The target is a cro/C1-type helix-turn-helix domain from a Bacillota protein. Its site spans small, helical surfaces and their adjoining loops, and the binder is a nanobody, numbered sequentially along its chain. All structures are modelled, and every statement about binding is a prediction from those models, not a measurement.

Target sequence: MKLDRIKLITEMARRRMTVVEMAKITGISRVTITNVRSGKSCSAAVGYAIAKALNMDPADLLETTED

Starting nanobody: QVQLQESGGGLVQAGGSLRLSCAASGNISGIFLMGWYRQAPGKERELVASILGGGLTFYADSVKGRFTISRDNAKNTVYLQMNSLKPEDTAVYYCAAARESSLSGKWGSVSAMAYWGQGTQVTVSS

Here is the predicted structure of the unmutated complex.
Amino acid sequence: MKLDRIKLITEMARRRMTVVEMAKITGISRVTITNVRSGKSCSAAVGYAIAKALNMDPADLLETTED
Amino acid sequence: QVQLQESGGGLVQAGGSLRLSCAASGNISGIFLMGWYRQAPGKERELVASILGGGLTFYADSVKGRFTISRDNAKNTVYLQMNSLKPEDTAVYYCAAARESSLSGKWGSVSAMAYWGQGTQVTVSS
């Protein structure tokens, strides 16, 4: 699955949450978080954990489909 | 392969307490998400509580303030302390886990999990 990378970057910035801090909170590797922020796919477990670290509904963080 | 073994279920009177344990074994490297789910007869399996590798916890609204999830990293074991139990808490309780590379189908707290225990019955009598 892919997250909305712009929304993800924005919401992390609003919370002053770095990639290092996200990794510490979630237990997800910094490499994976960096990849997801760049628009690469992730597992549902990774997406769920990132959304929860941001105190967001996972559905609100999903990539908006554009044709 | 990851094996999850639940224990601690049983019969308890309303207002009572139980502590569930889930021990993880096998290839546990990279597991960062563990949690407890429950399924009552005729209902869908639902999240009860989860804990991330960094210690951040989450609870279903129906159990907030009554249940506490915790983790012992040295034993690769997750616990669910269930207090002030109600008949509505009666269900089979499952331990679940996921790692970064876990295959996923659809977005959802249940579909995000890759490994499941066999379940332990919790019955709360009035």

Each trial makes replacements in the nanobody and is compared with the reference, the best design so far.

Trial 1 combines F to L at position 32, F to P at position 58 and G to A at position 105. F32, in CDR1, rests on target I28, A45, V46 and A49. F58, in CDR2, meets target K52, while G105, in CDR3, has no lasting contact. The combination is predicted to impair binding severely. No reliable pose emerges, and no single replacement can be blamed.

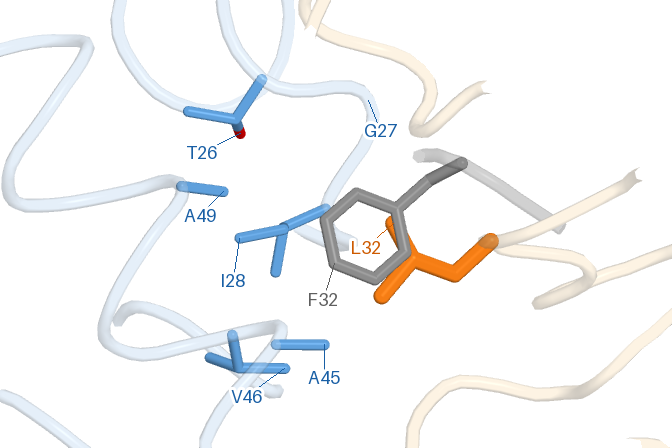
F to L at position 32 near target I28, A45, V46 and A49, with the old side chain gray, the new one orange and target residues blue. In every panel, a dashed line is a polar contact in that particular model; a bond that most other predictions lack is treated as absent in the text.

Trial 2 repeats F to L at position 32 and F to P at position 58, now with S to P at position 109, a CDR3 serine without steady target contact. Affinity is expected to fall sharply, again without a dependable pose. Removing two aromatic contacts together may be too costly in this background.

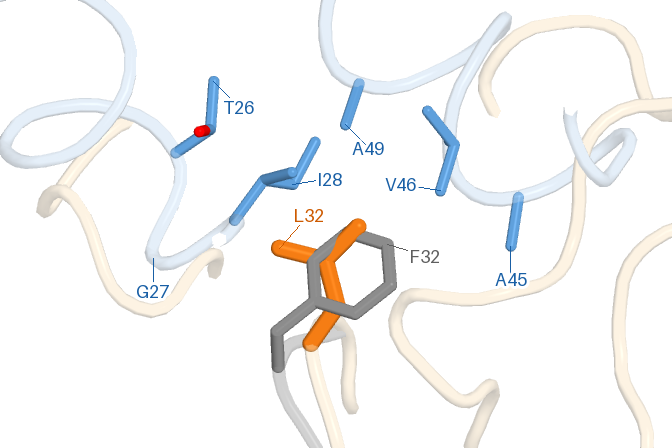
F to L at position 32, overlaid on the reference pose near target I28, A45 and V46.

Trial 3 changes W to I at position 107 in CDR3. The tryptophan lies against target M1, A44, Y48, P58 and L62. This is predicted to impair binding greatly. The model finds no clear placement, probably because isoleucine cannot cover the patch that the broad indole spans.

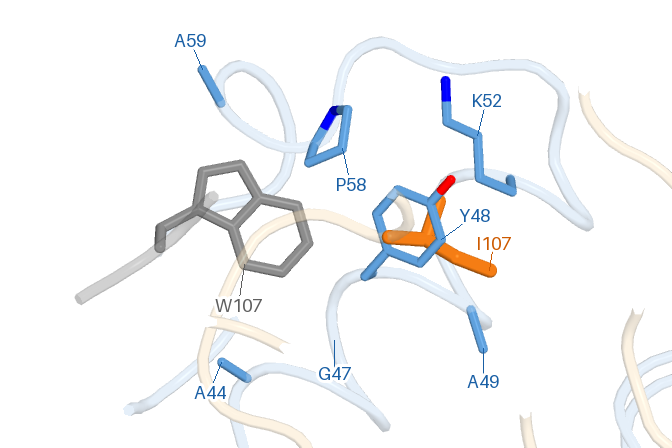
W to I at position 107, overlaid on the reference pose near target A44, Y48 and P58.

Trial 4 brings G to R at position 53, F to P at position 58 and G to A at position 105. G53, in CDR2, shares a backbone hydrogen bond with target T26; F58 touches target K52, and G105 has no steady partner. The set is predicted to improve binding and becomes the reference. R53 lies against target G27 and hydrogen-bonds to its backbone, P58 keeps the K52 contact, and A105 remains uninvolved. Binder L47 and S50 gain packing on target Y48. Arginine's reach toward exposed backbone plausibly helps, though this trial does not isolate it.

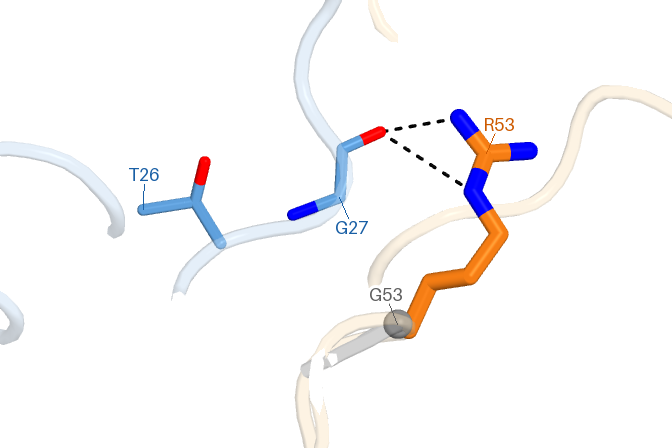
G to R at position 53 beside target T26 and G27.

Trial 5 introduces G to V at position 54, P to V at position 58 and W to F at position 107. G54 grazes target residues 24 to 27, P58 meets target K52, and W107 covers the patch around target Y48. A large reduction in affinity is expected. The pose shifts: V54 reaches target I25, T26, A49 and K52, but V58 loses contact and F107 touches only target A45. Binder L33 and L47 also leave Y48, so the new packing seems poor compensation.

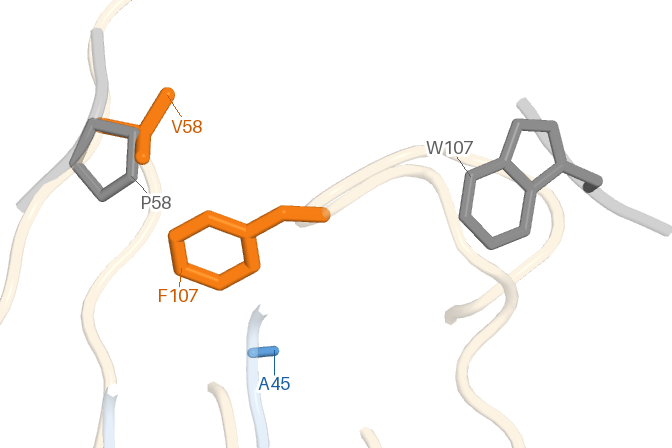
W to F at position 107 and P to V at position 58, with the old binder overlaid on the new pose and target A45 drawn.

Trial 6 makes R to G at position 53, P to V at position 58 and E to R at position 100. Binder R53 and P58 contact target G27 and K52, respectively. E100, in CDR3, touches target I28 and V46 and hydrogen-bonds to S29, T32 and S43. Binding is predicted to be badly impaired, and the pose is uncertain. Arginine probably cannot stand in for a carboxylate that accepts hydrogen bonds, although the other replacements may contribute.

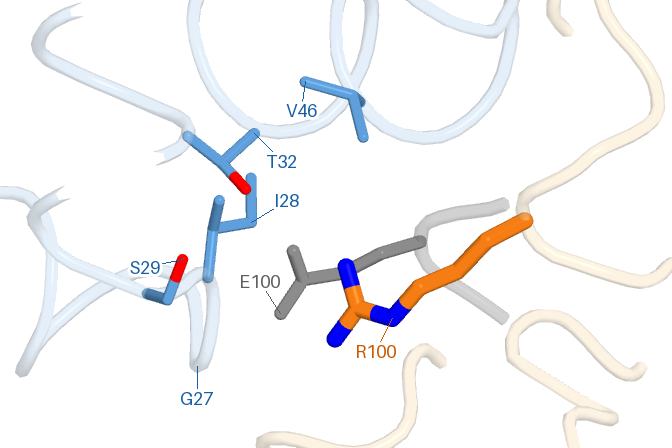
E to R at position 100 near target I28, S29, T32 and V46.

Trial 7 tests G to N at position 54, where glycine skims target K24 through G27. It is expected to reduce affinity greatly. With no settled pose, the cause is an inference: this CDR2 turn may need glycine's small size or backbone freedom.

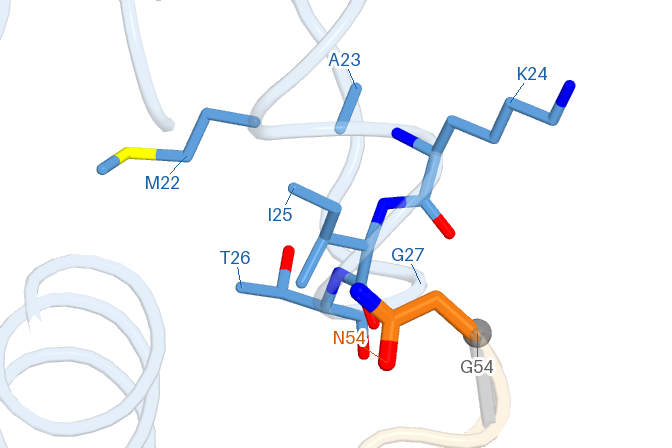
G to N at position 54, overlaid on the reference pose beside target K24 through G27.

Trial 8 changes F to N at position 32, whose ring contacts target I28, A45, V46 and A49. The replacement is predicted to impair binding severely. No convincing complex forms, plausibly because a polar amide is a poor partner for these nonpolar side chains.

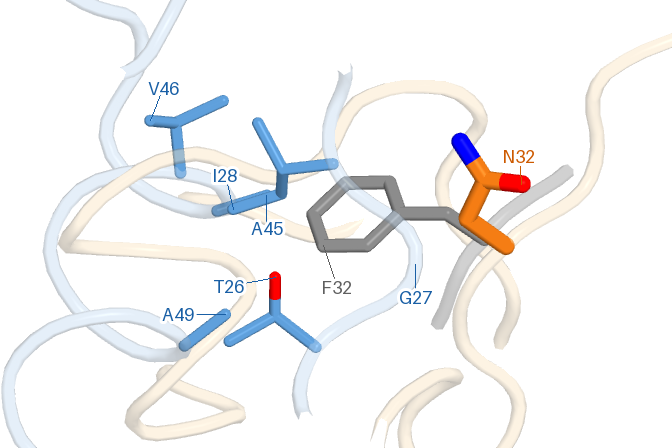
F to N at position 32, overlaid on the reference pose near target I28, A45, V46 and A49.

Trial 9 joins G to L at position 54, G to V at position 55 and A to G at position 112. Both CDR2 glycines brush target I25, and A112, in CDR3, rests on target A44. Expected affinity drops steeply, with no trustworthy pose. Crowding of the turn is one possible cause.

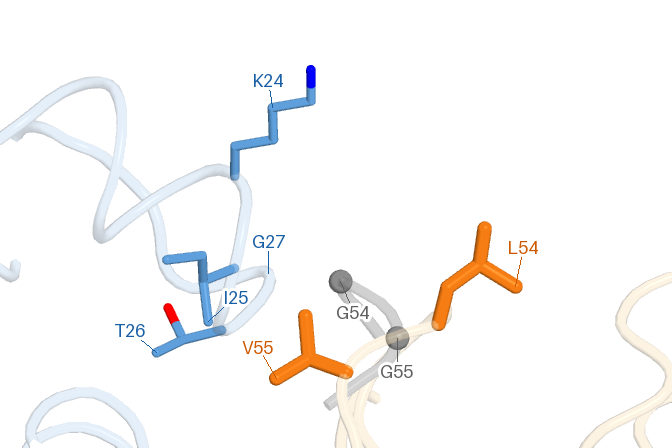
G to V at position 55 and G to L at position 54, overlaid on the reference pose beside target K24 through G27.

Trial 10 combines L to F at position 33, L to T at position 52 and A to L at position 112. L33, in CDR1, touches target A45 and Y48; L52, in CDR2, touches target T26 and A49; A112 meets target A44. Predicted binding is essentially unchanged, and the reference stays. F33 retains only Y48, T52 hydrogen-bonds to the backbone of target I25 and T26, and L112 reaches both A44 and Y48. Binder S50 loses its hydrogen bond and packing with Y48, so gains and losses appear to cancel.

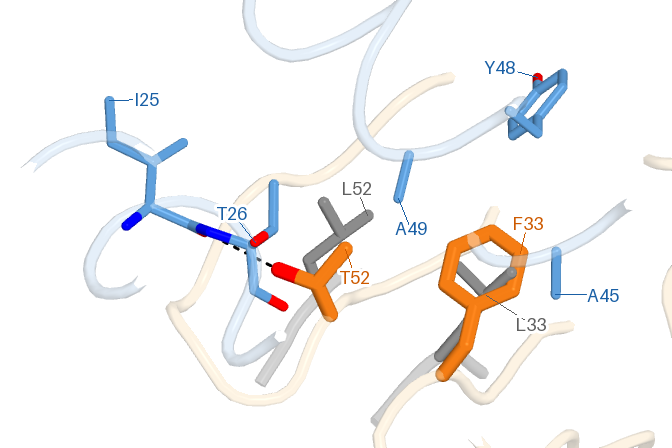
L to T at position 52 and L to F at position 33 near target I25, T26, A45 and Y48.

Trial 11 places F to H at position 32, in the contact with target I28, A45, V46 and A49. This is expected to reduce affinity sharply, and the placement is unresolved. A ring alone seems insufficient, with histidine's polarity the likely drawback.

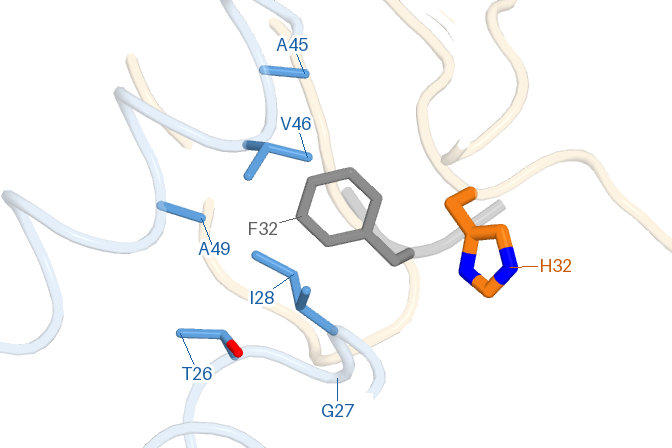
F to H at position 32 among target I28, A45, V46 and A49.

Trial 12 isolates L to F at position 33, where leucine touches target A45 and Y48. It is predicted to impair binding. F33 keeps Y48 but loses A45, and binder S50, E100 and W107 each shed some packing despite gains elsewhere. The larger ring probably unsettles the fit, which suggests that its companions in trial 10 together offset a cost.

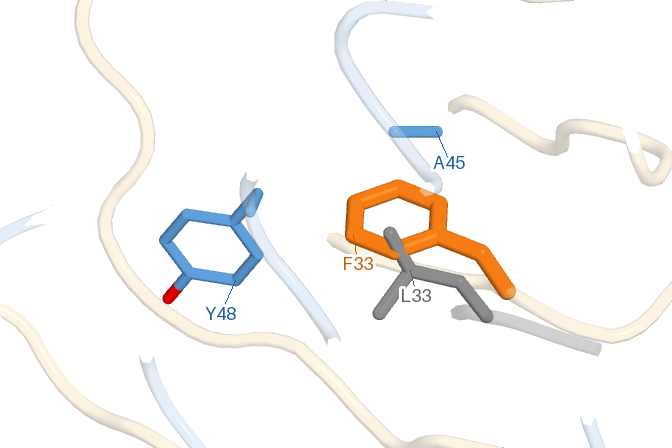
L to F at position 33 beside target A45 and Y48.

Trial 13 makes F to I at position 32, L to F at position 52 and K to Y at position 106. F32 occupies the patch around target I28, L52 meets target T26 and A49, and K106, in CDR3, grazes target A44. The prediction is severely impaired binding. No firm pose results, so contacts cannot explain the loss.

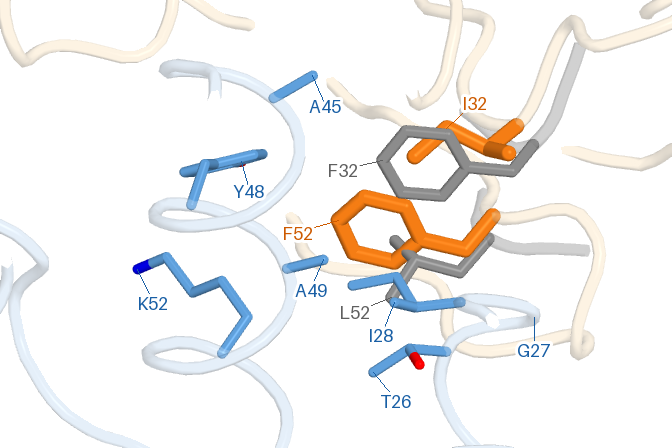
F to I at position 32 and L to F at position 52 near target T26, I28, A45 and A49.

Trial 14 brings L to A at position 33, E to D at position 100 and K to F at position 106. L33 contacts target A45 and Y48, E100 bonds to target S29, T32 and S43, and K106 brushes target A44. Together they are expected to reduce affinity greatly. The pose is indeterminate; the shorter side chains at 33 and 100 may fail to reach their partners.

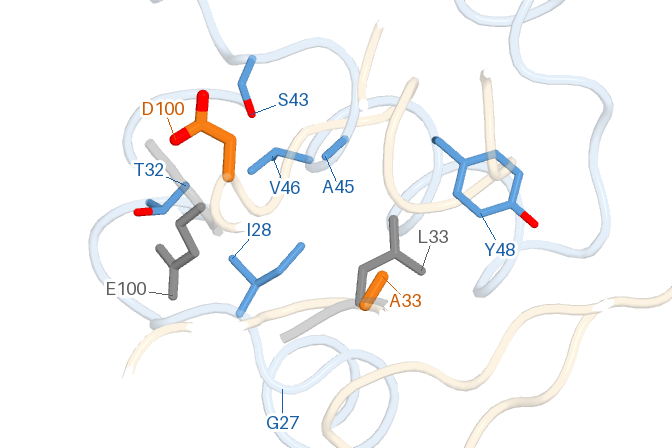
E to D at position 100 and L to A at position 33, overlaid on the reference pose near target T32, S43, A45 and Y48.

Trial 15 changes R to L at position 53, G to F at position 54 and P to E at position 58. R53 bonds to target G27, G54 skims the same stretch, and P58 touches target K52. Binding is predicted to be heavily impaired, with no reliable pose. Any attraction between glutamate and K52 may be outweighed by a lost hydrogen bond and a crowded turn.

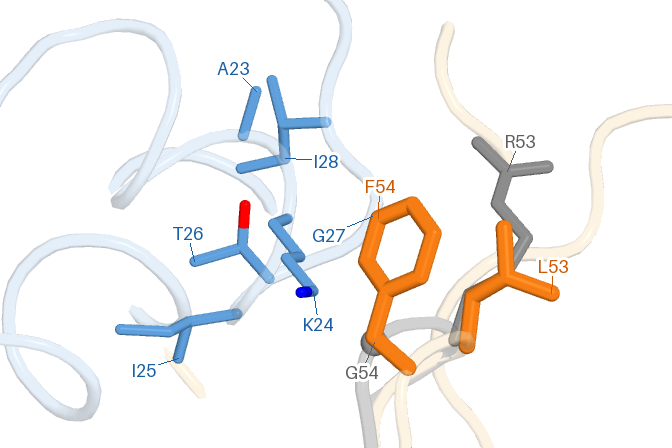
G to F at position 54 and R to L at position 53, overlaid on the reference pose beside target K24 through I28.

Trial 16 introduces L to Y at position 33, S to I at position 50 and A to V at position 112. L33 and the CDR2 residue S50 both touch target Y48, the serine also through a hydrogen bond, while A112 meets target A44. A steep reduction in affinity is expected. No clear complex emerges, perhaps because three larger side chains crowd one helix.

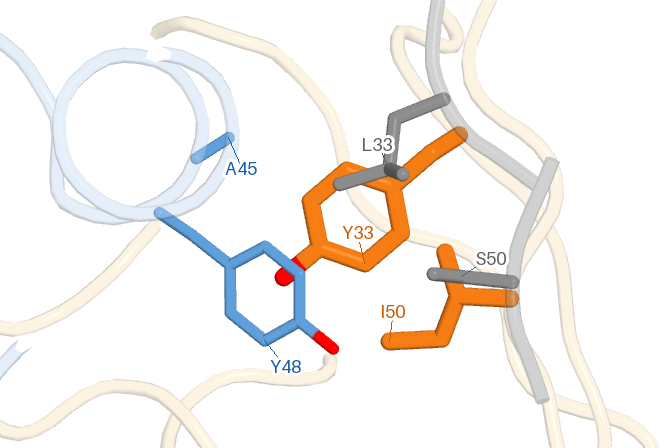
L to Y at position 33 and S to I at position 50 beside target A45 and Y48.

Trial 17 combines L to H at position 52, R to D at position 53 and W to Y at position 107. L52 contacts target T26 and A49, R53 bonds to target G27, and W107 covers the patch around target Y48. This is predicted to impair binding greatly, leaving the pose in doubt. Aspartate cannot donate arginine's hydrogen bond and tyrosine offers less surface, and either could matter.

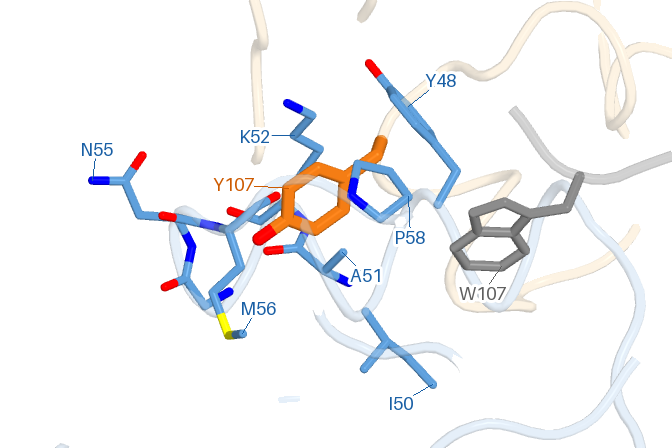
W to Y at position 107, overlaid on the reference pose near target Y48, K52 and P58.

Trial 18 tests F to L at position 32 alone, where the ring touches target I28, A45, V46 and A49. It is expected to enhance affinity and becomes the reference. L32 keeps the first three contacts and trades A49 for G27, while binder E100 loses its packing on V46. Leucine may fit more comfortably while staying nonpolar. This design differs from that of trial 1 only by R53, so the arginine appears decisive in this background.

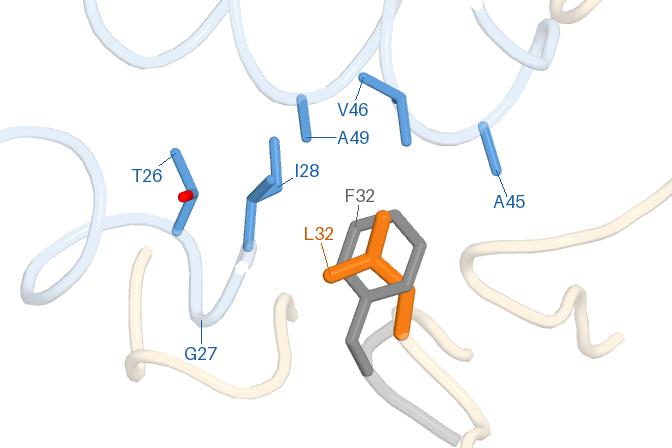
F to L at position 32 near target G27, I28, A45 and V46.

Trial 19 makes three CDR3 replacements: A to G at position 98, S to G at position 102 and S to P at position 109. A98 grazes target A45, S102 grazes target S43, and S109 has no steady contact. The set is predicted to improve binding and is carried forward. G98 still only brushes A45, and P109 has no regular partner. G102 and binder R99 now hydrogen-bond through their backbones to S43, and binder L103 settles on target S41 and C42. The loop probably seats more closely, though no one replacement can take the credit.

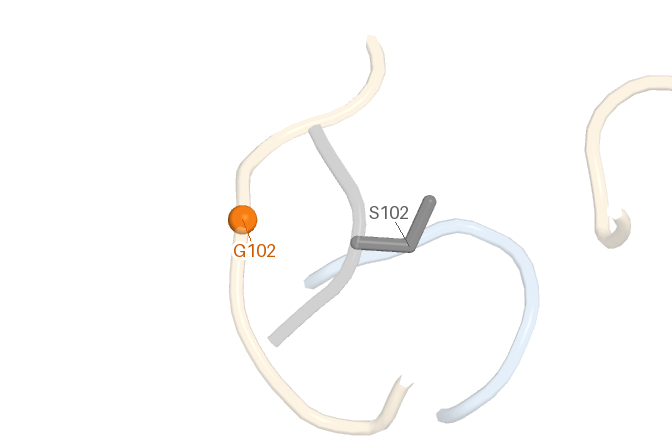
S to G at position 102, with the old binder overlaid on the new pose and no target residue near enough to draw.

The best design overall carries the replacements of trials 4, 18 and 19. It has a confidently modelled interface and is predicted to bind far better than the starting nanobody.

Final nanobody: QVQLQESGGGLVQAGGSLRLSCAASGNISGILLMGWYRQAPGKERELVASILRGGLTPYADSVKGRFTISRDNAKNTVYLQMNSLKPEDTAVYYCAAGRESGLSAKWGPVSAMAYWGQGTQVTVSS

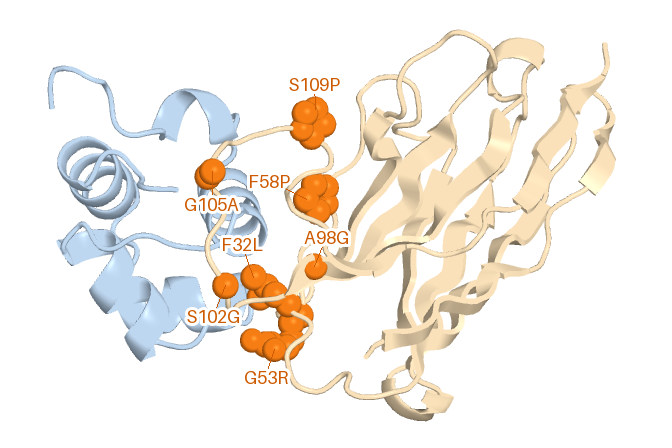
The final complex, with the target pale blue, the binder pale orange and side chains that differ from the start as orange spheres.

For this target, the predictions favor nonpolar packing bordered by hydrogen bonds. Binder position 107 is best served by tryptophan, spread over the patch around target A44, Y48 and P58. Position 32 needs a nonpolar side chain against target I28, A45 and V46, with leucine preferred when R53 is present. Leucine at 33 and serine at 50 suit target Y48.

At the edges, the models favor arginine at binder position 53 for the backbone of target G27, and a flexible CDR3 stretch with G102 along target S43. Glutamate at 100 is worth keeping for target S29 and T32, although its alternatives appear only in combinations. The predictions argue against polar residues at 32, smaller side chains at 107, added bulk at 33 and replacing the glycine at 54.